An arginine projecting from a helix marked the binding site on the target, a SnoaL-like domain-containing protein. Beside it lay a hydrophobic patch and an exposed strand carrying two glutamates. The binder was a 123-residue nanobody.

Target sequence: MSDFDQMGIIVDWVDACRKGDIAALLDLYADDAQLECTCEGARRYRGRSEIEAYWQPRLSAFSLAGFGLEEIHPAPHGVHLEYSVAGALRIQASFGFSPDGKIRTTLCEPALQNAHDGCAC

Starting nanobody: EVQLVESGGGLVKPGGSLRLSCAASGFTFGDYAMAWFRQAPGKEREFVSAIFNDGFAYFADSVKGRFTISRDNAKNSLYLQMNSLRAEDTAVYYCARGEGNRISTRADRFEYWGQGTLVTVSS

Backbone model:
Amino acid sequence: MSDFDQMGIIVDWVDACRKGDIAALLDLYADDAQLECTCEGARRYRGRSEIEAYWQPRLSAFSLAGFGLEEIHPAPHGVHLEYSVAGALRIQASFGFSPDGKIRTTLCEPALQNAHDGCAC
Amino acid sequence: EVQLVESGGGLVKPGGSLRLSCAASGFTFGDYAMAWFRQAPGKEREFVSAIFNDGFAYFADSVKGRFTISRDNAKNSLYLQMNSLRAEDTAVYYCARGEGNRISTRADRFEYWGQGTLVTVSS
């Protein structure tokens, strides 16, 4: 039995986003996690406090506008996810993991199909 | 040639159960994620459930807790156990193969489908 399933962790991440559950979402992140968002120029968030500040307003918006899993698959260094907001805006997220099964890195960027106005990463 | 053949559909009363099967051939089954979709009359195909090649599963909210998905890589078979069936579960159920070990909830991301098997939930 695997102690750790990267794909399952990201399904839990998706569920937390769909529920707007910031506490559940943050529990998936390592204390030393980093997040980079490239939607409107590269911005980097380090540690759980900054990652909470990044996600809290977005989870509120997801609850109102809708959050959808579009695609998920394993990647060489973690998991790749494509999700949608409001049924239209598509975001690609790449996740890397610590050895103990926490999300250590997150890279969010707009999907190629919607690289124009409306990026919400 | 990739082939997917569903079976196990039928007529069942509300609250009943059915088990669907999908026999796969023409590809290395254990390398692929697999999915179930359904199409009710007058509606588009909608996602039901999918399973990665290692057995981890994802479900649509409407069936979570009632349906179970499984696979037997040695038999090249995919299964859907449907419990606590409701009238709104009436549909043609389709087996689909992912693009590698990938799950998508969008029907337009799938190239290979079975012919479907009809499930009717009626008093």

All structures and binding effects were computed, and none was tested experimentally. Numbering runs sequentially along each chain, without an antibody scheme.

That arginine, Arg18, formed a salt bridge with the binder's framework Asp61 and a hydrogen bond with Tyr58 in CDR2, while CDR3 ran along target Leu69 to His73. Each design was made from the best one so far, called the template.

## Design 1: R102Y

Binder Arg102, in CDR3, lay against target Glu71 and His73, salt-bridging the first and hydrogen-bonding the second. R102Y seemed to diminish predicted affinity greatly. No reliable bound structure emerged, perhaps because a broad, rigid ring fitted poorly where a flexible chain had been.

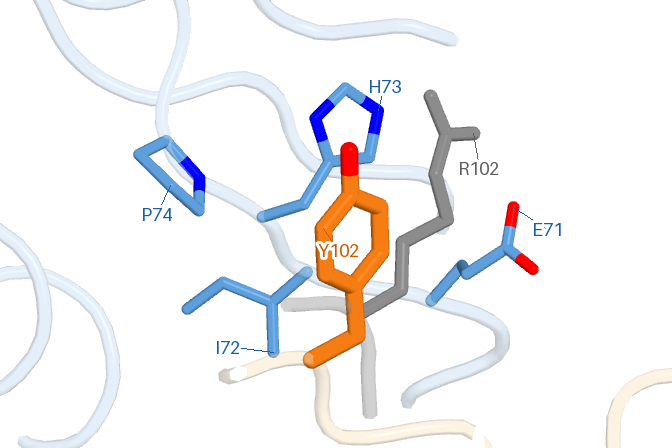
R102Y is shown with the old side chain in gray, the new one in orange, and target Glu71, Ile72, His73 and Pro74 in blue. Only one of the repeated predictions is pictured each time, with dashes for its possible hydrogen bonds; the description keeps to bonds found in a majority of the models.

## Design 2: Y58E and R102W

Binder Tyr58 touched target Val11 and Leu69 besides bonding to Arg18, and Arg102 held target Glu71 and His73. Carrying Y58E and R102W, the binder was predicted to bind far worse than the template. Its placement was uncertain. A charge on the hydrophobic patch, a large ring at 102, or both could have been responsible.

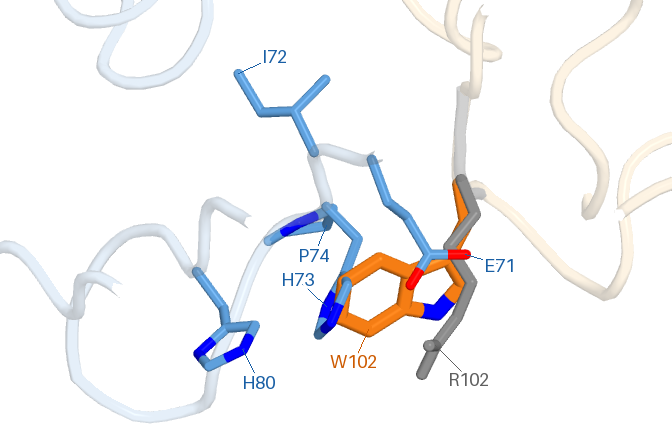
R102W is overlaid on the template's pose near target Glu71, His73 and His80.

## Design 3: Y58W and S104P

Binder Tyr58 sat among target Val11, Arg18 and Leu69, while Ser104 in CDR3 hydrogen-bonded to the backbone of target Glu70. With Y58W and S104P, computed affinity was much lower than the template's. The complex could not be modeled with confidence. Proline cannot donate a hydrogen bond and tryptophan may have crowded the patch, but their effects were not separated.

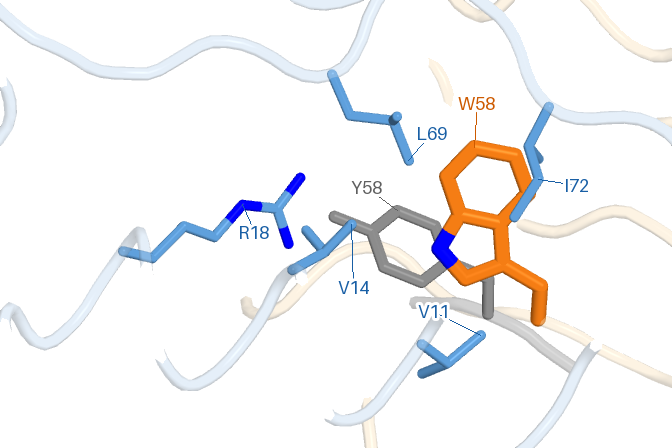
Y58W is shown among target Val11, Val14, Arg18, Leu69 and Ile72.

## Design 4: F59Y and R102T

Binder Phe59 in CDR2 had no persistent target contact, whereas Arg102 engaged target Glu71 and His73. For F59Y with R102T, the predicted verdict was favorable, and this became the template. Thr102 rested on both target residues without the salt bridge, Tyr59 grazed target Arg18, and Tyr58 now also leaned on that arginine. A closer fit around Arg18 may have helped, though neither mutation could be credited alone.

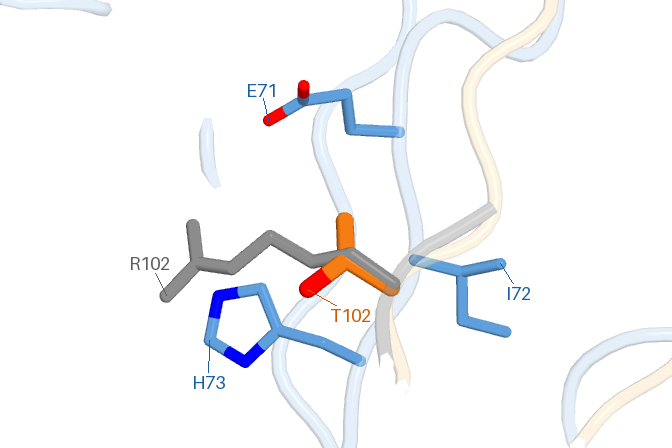
R102T is shown beside target Glu71, Ile72 and His73.

## Design 5: S104K and T105K

Binder Ser104 and Thr105 hydrogen-bonded to the target backbone at Leu69 and Glu70, and touched Glu71 and Leu69, respectively. Against the template, the S104K and T105K variant lost heavily on predicted affinity. No dependable arrangement was found. Although the strand was acidic, long lysines probably disrupted the close approach that short hydroxyl side chains allowed.

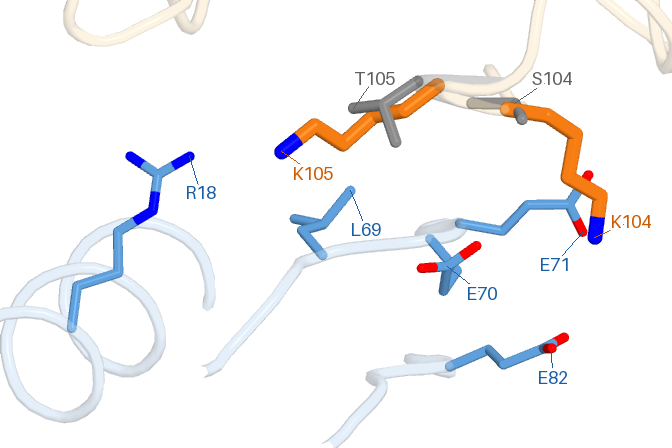
S104K and T105K are overlaid on the template's pose near target Leu69, Glu70 and Glu71.

## Design 6: S104K and T105R

S104K and T105R replaced the same binder pair along target Leu69 to Glu71. Modeling suggested that they greatly loosened binding relative to the template. The new contacts were again unclear, but the result fitted the idea that opposite charge could not replace a snug backbone fit.

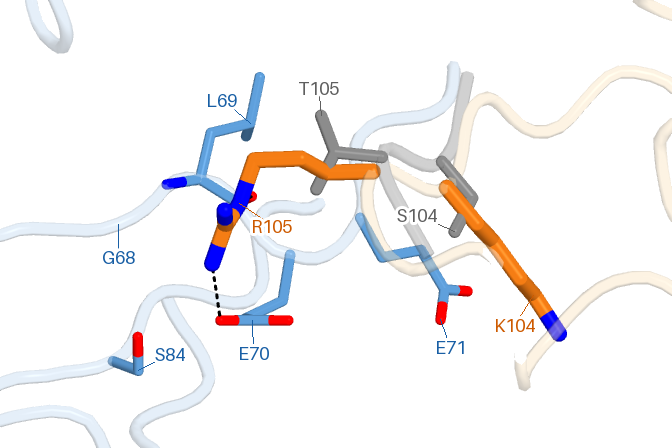
S104K and T105R are shown near target Leu69, Glu70, Glu71 and Ser84.

## Design 7: N101F and S104Y

In CDR3, Asn101 touched target Pro74, and Ser104 met target Glu70 and Glu71. N101F with S104Y appeared to reduce computed affinity sharply. The binder found no convincing placement. Two added rings may have overcrowded the loop, though the share of each was unknown.

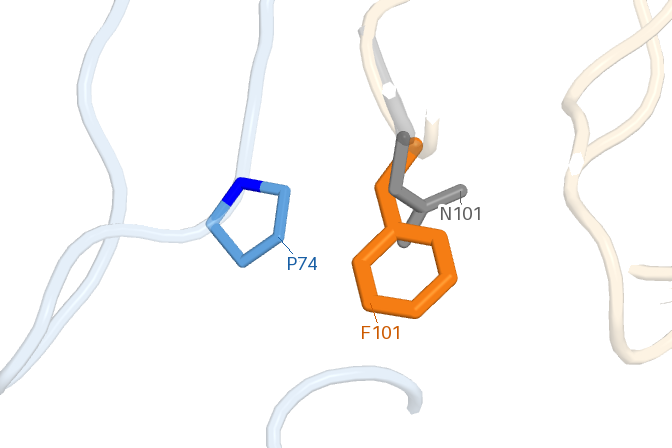
N101F is shown next to target Pro74.

## Design 8: R106W

Binder Arg106 in CDR3 lay on target Glu70 in a salt bridge, close to the like charge of target Arg90. Carrying R106W, the binder was expected to bind far worse than the template. Without a trustworthy complex the cause was unclear, but a bulky neutral ring may have suited this charged surface poorly.

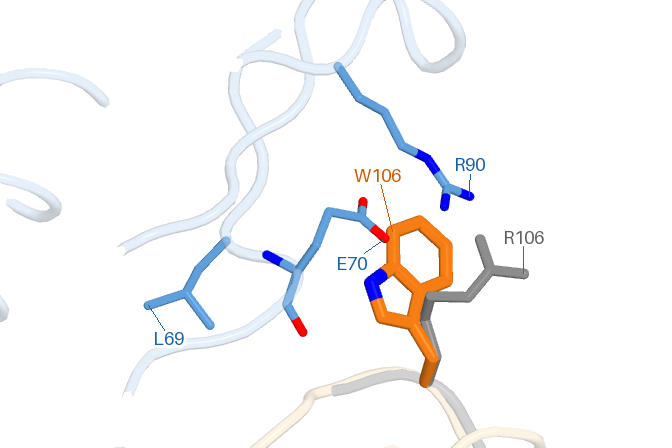
R106W is overlaid on the template's pose near target Leu69, Glu70 and Arg90.

## Design 9: S104L

S104L alone removed the binder serine that bonded to the target's Glu70 backbone and touched Glu71. Predicted affinity was lower than the template's. Leu104 still touched Glu71 but lacked the hydrogen bond, the likely cost. Binder Asn101 and Arg109 also lost their respective links to target Pro74 and Glu82, while Phe56 gained contact with target Phe4.

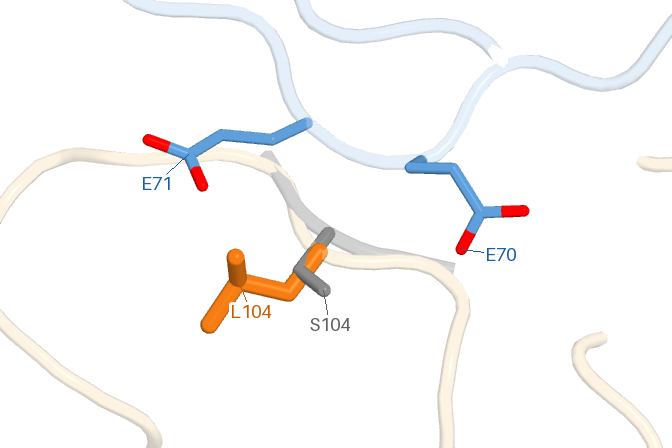
S104L is shown beside target Glu70 and Glu71.

## Design 10: F56T

Binder Phe56 in CDR2 covered target Asp5, Gly8 and Val11. For F56T, the computed verdict was favorable, and the mutation was carried forward. Thr56 only brushed Gly8 and Val11. Binder Asp54 left the like-charged target Asp5 and met Phe4, while Arg109 lost its salt bridge to target Glu82. The smaller side chain may have let CDR2 settle more comfortably.

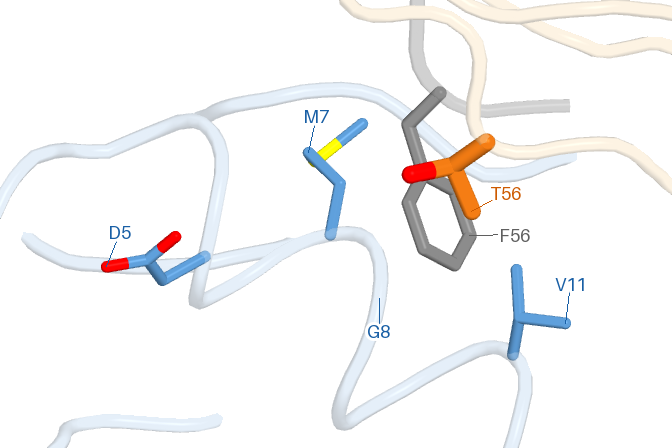
F56T is shown near target Asp5, Met7, Gly8 and Val11.

## Design 11: T102R

T102R restored arginine where binder Thr102 rested on target Glu71 and His73. The variant roughly tied with the template on predicted affinity, so threonine stayed. The salt bridge to Glu71 and hydrogen bond to His73 returned but apparently added little, as is common for polar contacts competing with water. This hinted that F59Y had contributed to design 4's gain.

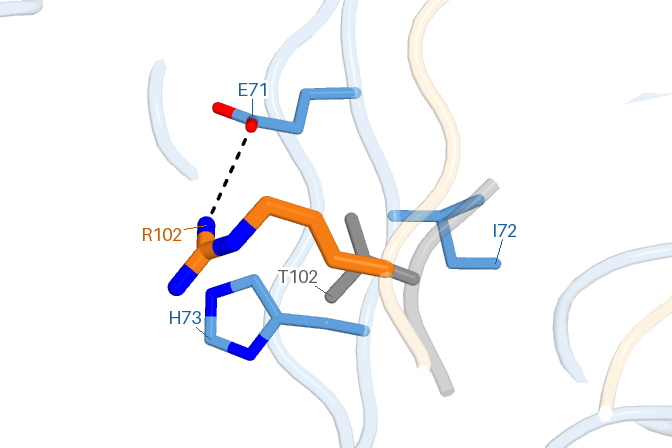
T102R is shown beside target Glu71, Ile72 and His73.

## Design 12: Y58F

Binder Tyr58 now lay against target Val14, Arg18 and Leu69, hydrogen-bonding to the arginine. The modeled complex suggested that Y58F left binding about unchanged, and tyrosine was kept. Phe58 touched all three plus Val11 without that bond, so the ring probably mattered more than the hydroxyl. Among other shifts, binder Thr56 gained a hydrogen bond to target Asp5.

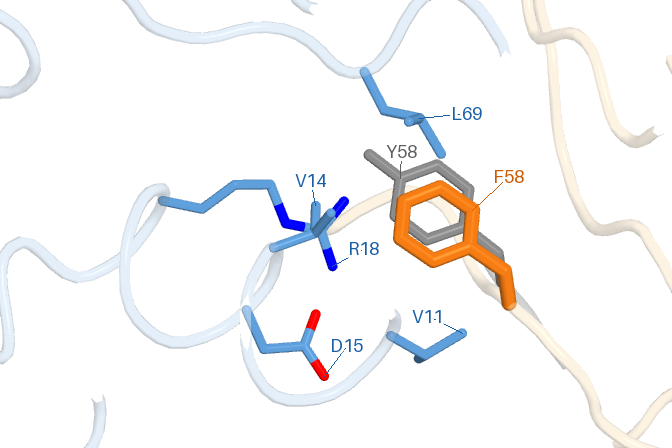
Y58F is shown among target Val11, Val14, Asp15, Arg18 and Leu69.

## Design 13: E99P and E111Q

Neither Glu99 nor Glu111 in CDR3 made lasting contact with the target. E99P with E111Q seemed to enhance predicted affinity, and both entered the template. The new residues made no lasting contact either. Binder Thr56 gained a hydrogen bond to target Asp5, while Asp54 left target Phe4 and approached Asp5 again. These contacts did not clearly explain the gain; a stiffer loop or less negative charge near an acidic site might have.

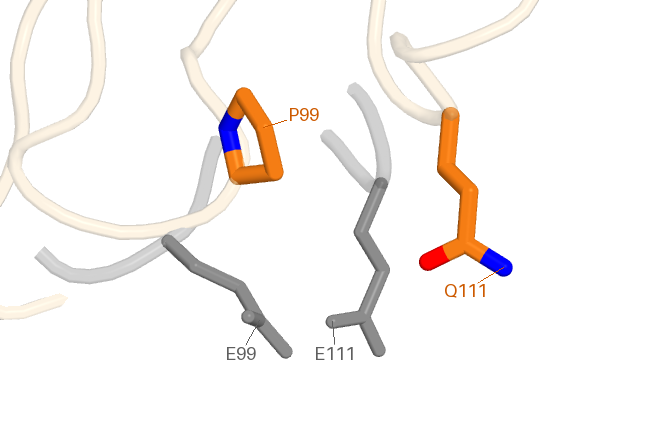
E99P and E111Q are shown with no target residue close enough to draw.

## Design 14: D54E and R106W

Binder Asp54 in CDR2 sat near target Asp5, and Arg106, now without its salt bridge, near target Arg90. Carrying D54E and R106W, the binder was predicted to bind worse than the template. Glu54 touched target Phe4, and Trp106 lay across target Glu70 and Arg90, hydrogen-bonding to the glutamate. Binder Ser104 lost a hydrogen bond to target Glu71, so tryptophan may have disturbed the loop, although D54E could also have contributed.

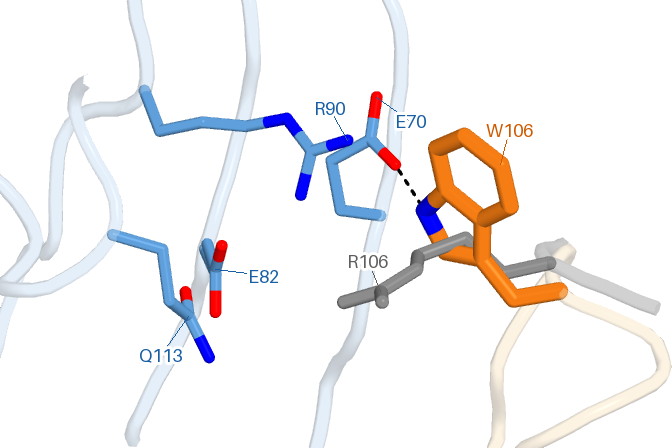
R106W is shown among target Glu70, Glu82, Arg90 and Gln113.

## Design 15: D54G

D54G removed the binder carboxylate facing target Asp5. The variant's computed affinity was higher than the template's, and it was adopted. Gly54 made no consistent target contact, so relief of charge repulsion was the likely reason, possibly aided by glycine's backbone freedom.

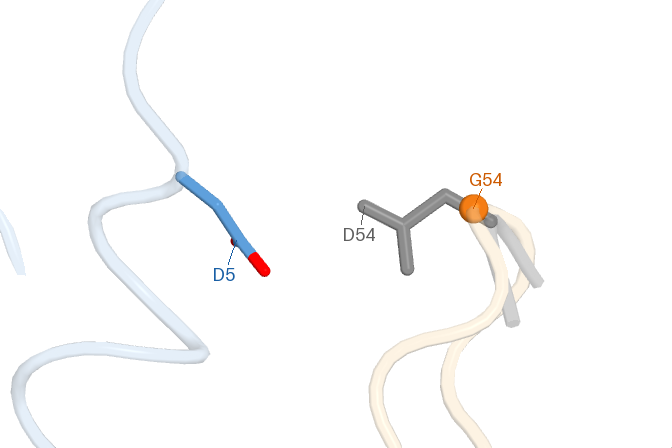
D54G is shown near target Asp5.

## The best design

Design 15 ranked best overall, with predicted binding far better than the start's. It carried D54G, F56T, F59Y, E99P, R102T and E111Q, and its interface was modeled with confidence.

Final nanobody: EVQLVESGGGLVKPGGSLRLSCAASGFTFGDYAMAWFRQAPGKEREFVSAIFNGGTAYYADSVKGRFTISRDNAKNSLYLQMNSLRAEDTAVYYCARGPGNTISTRADRFQYWGQGTLVTVSS

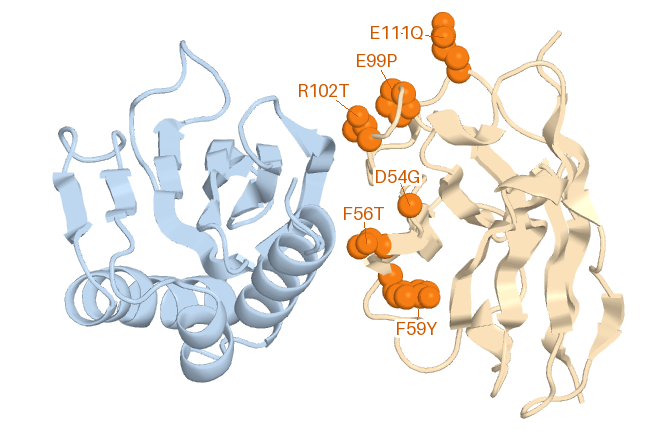
The whole final complex is shown with the target in pale blue, the binder in pale orange, and side chains that differ from the start as orange spheres.

## What the predictions favored

Along the target strand, the predictions favored a close CDR3 fit: binder Ile103 paired backbones with target Ile72, and small hydroxyl residues at 104 and 105 hydrogen-bonded along target Leu69 to Glu71. Position 102 accepted threonine or arginine, and arginine fared better than tryptophan at 106.

On the helical side, they favored tyrosine or phenylalanine at binder position 58, threonine over phenylalanine at 56, and glycine over aspartate at 54. Binder Tyr59 reached target Arg18 through its backbone. Binder Phe52 covered target Met7 and Ile72, while Asp61, Lys64 and Arg109 formed salt bridges with target Arg18, Asp15 and Glu71, respectively; these four, like Ile103, were never varied.

The predictions argued against aromatic rings at binder positions 102 and 106, larger side chains at 104, long cations at 104 and 105 together, and an aspartate facing target Asp5.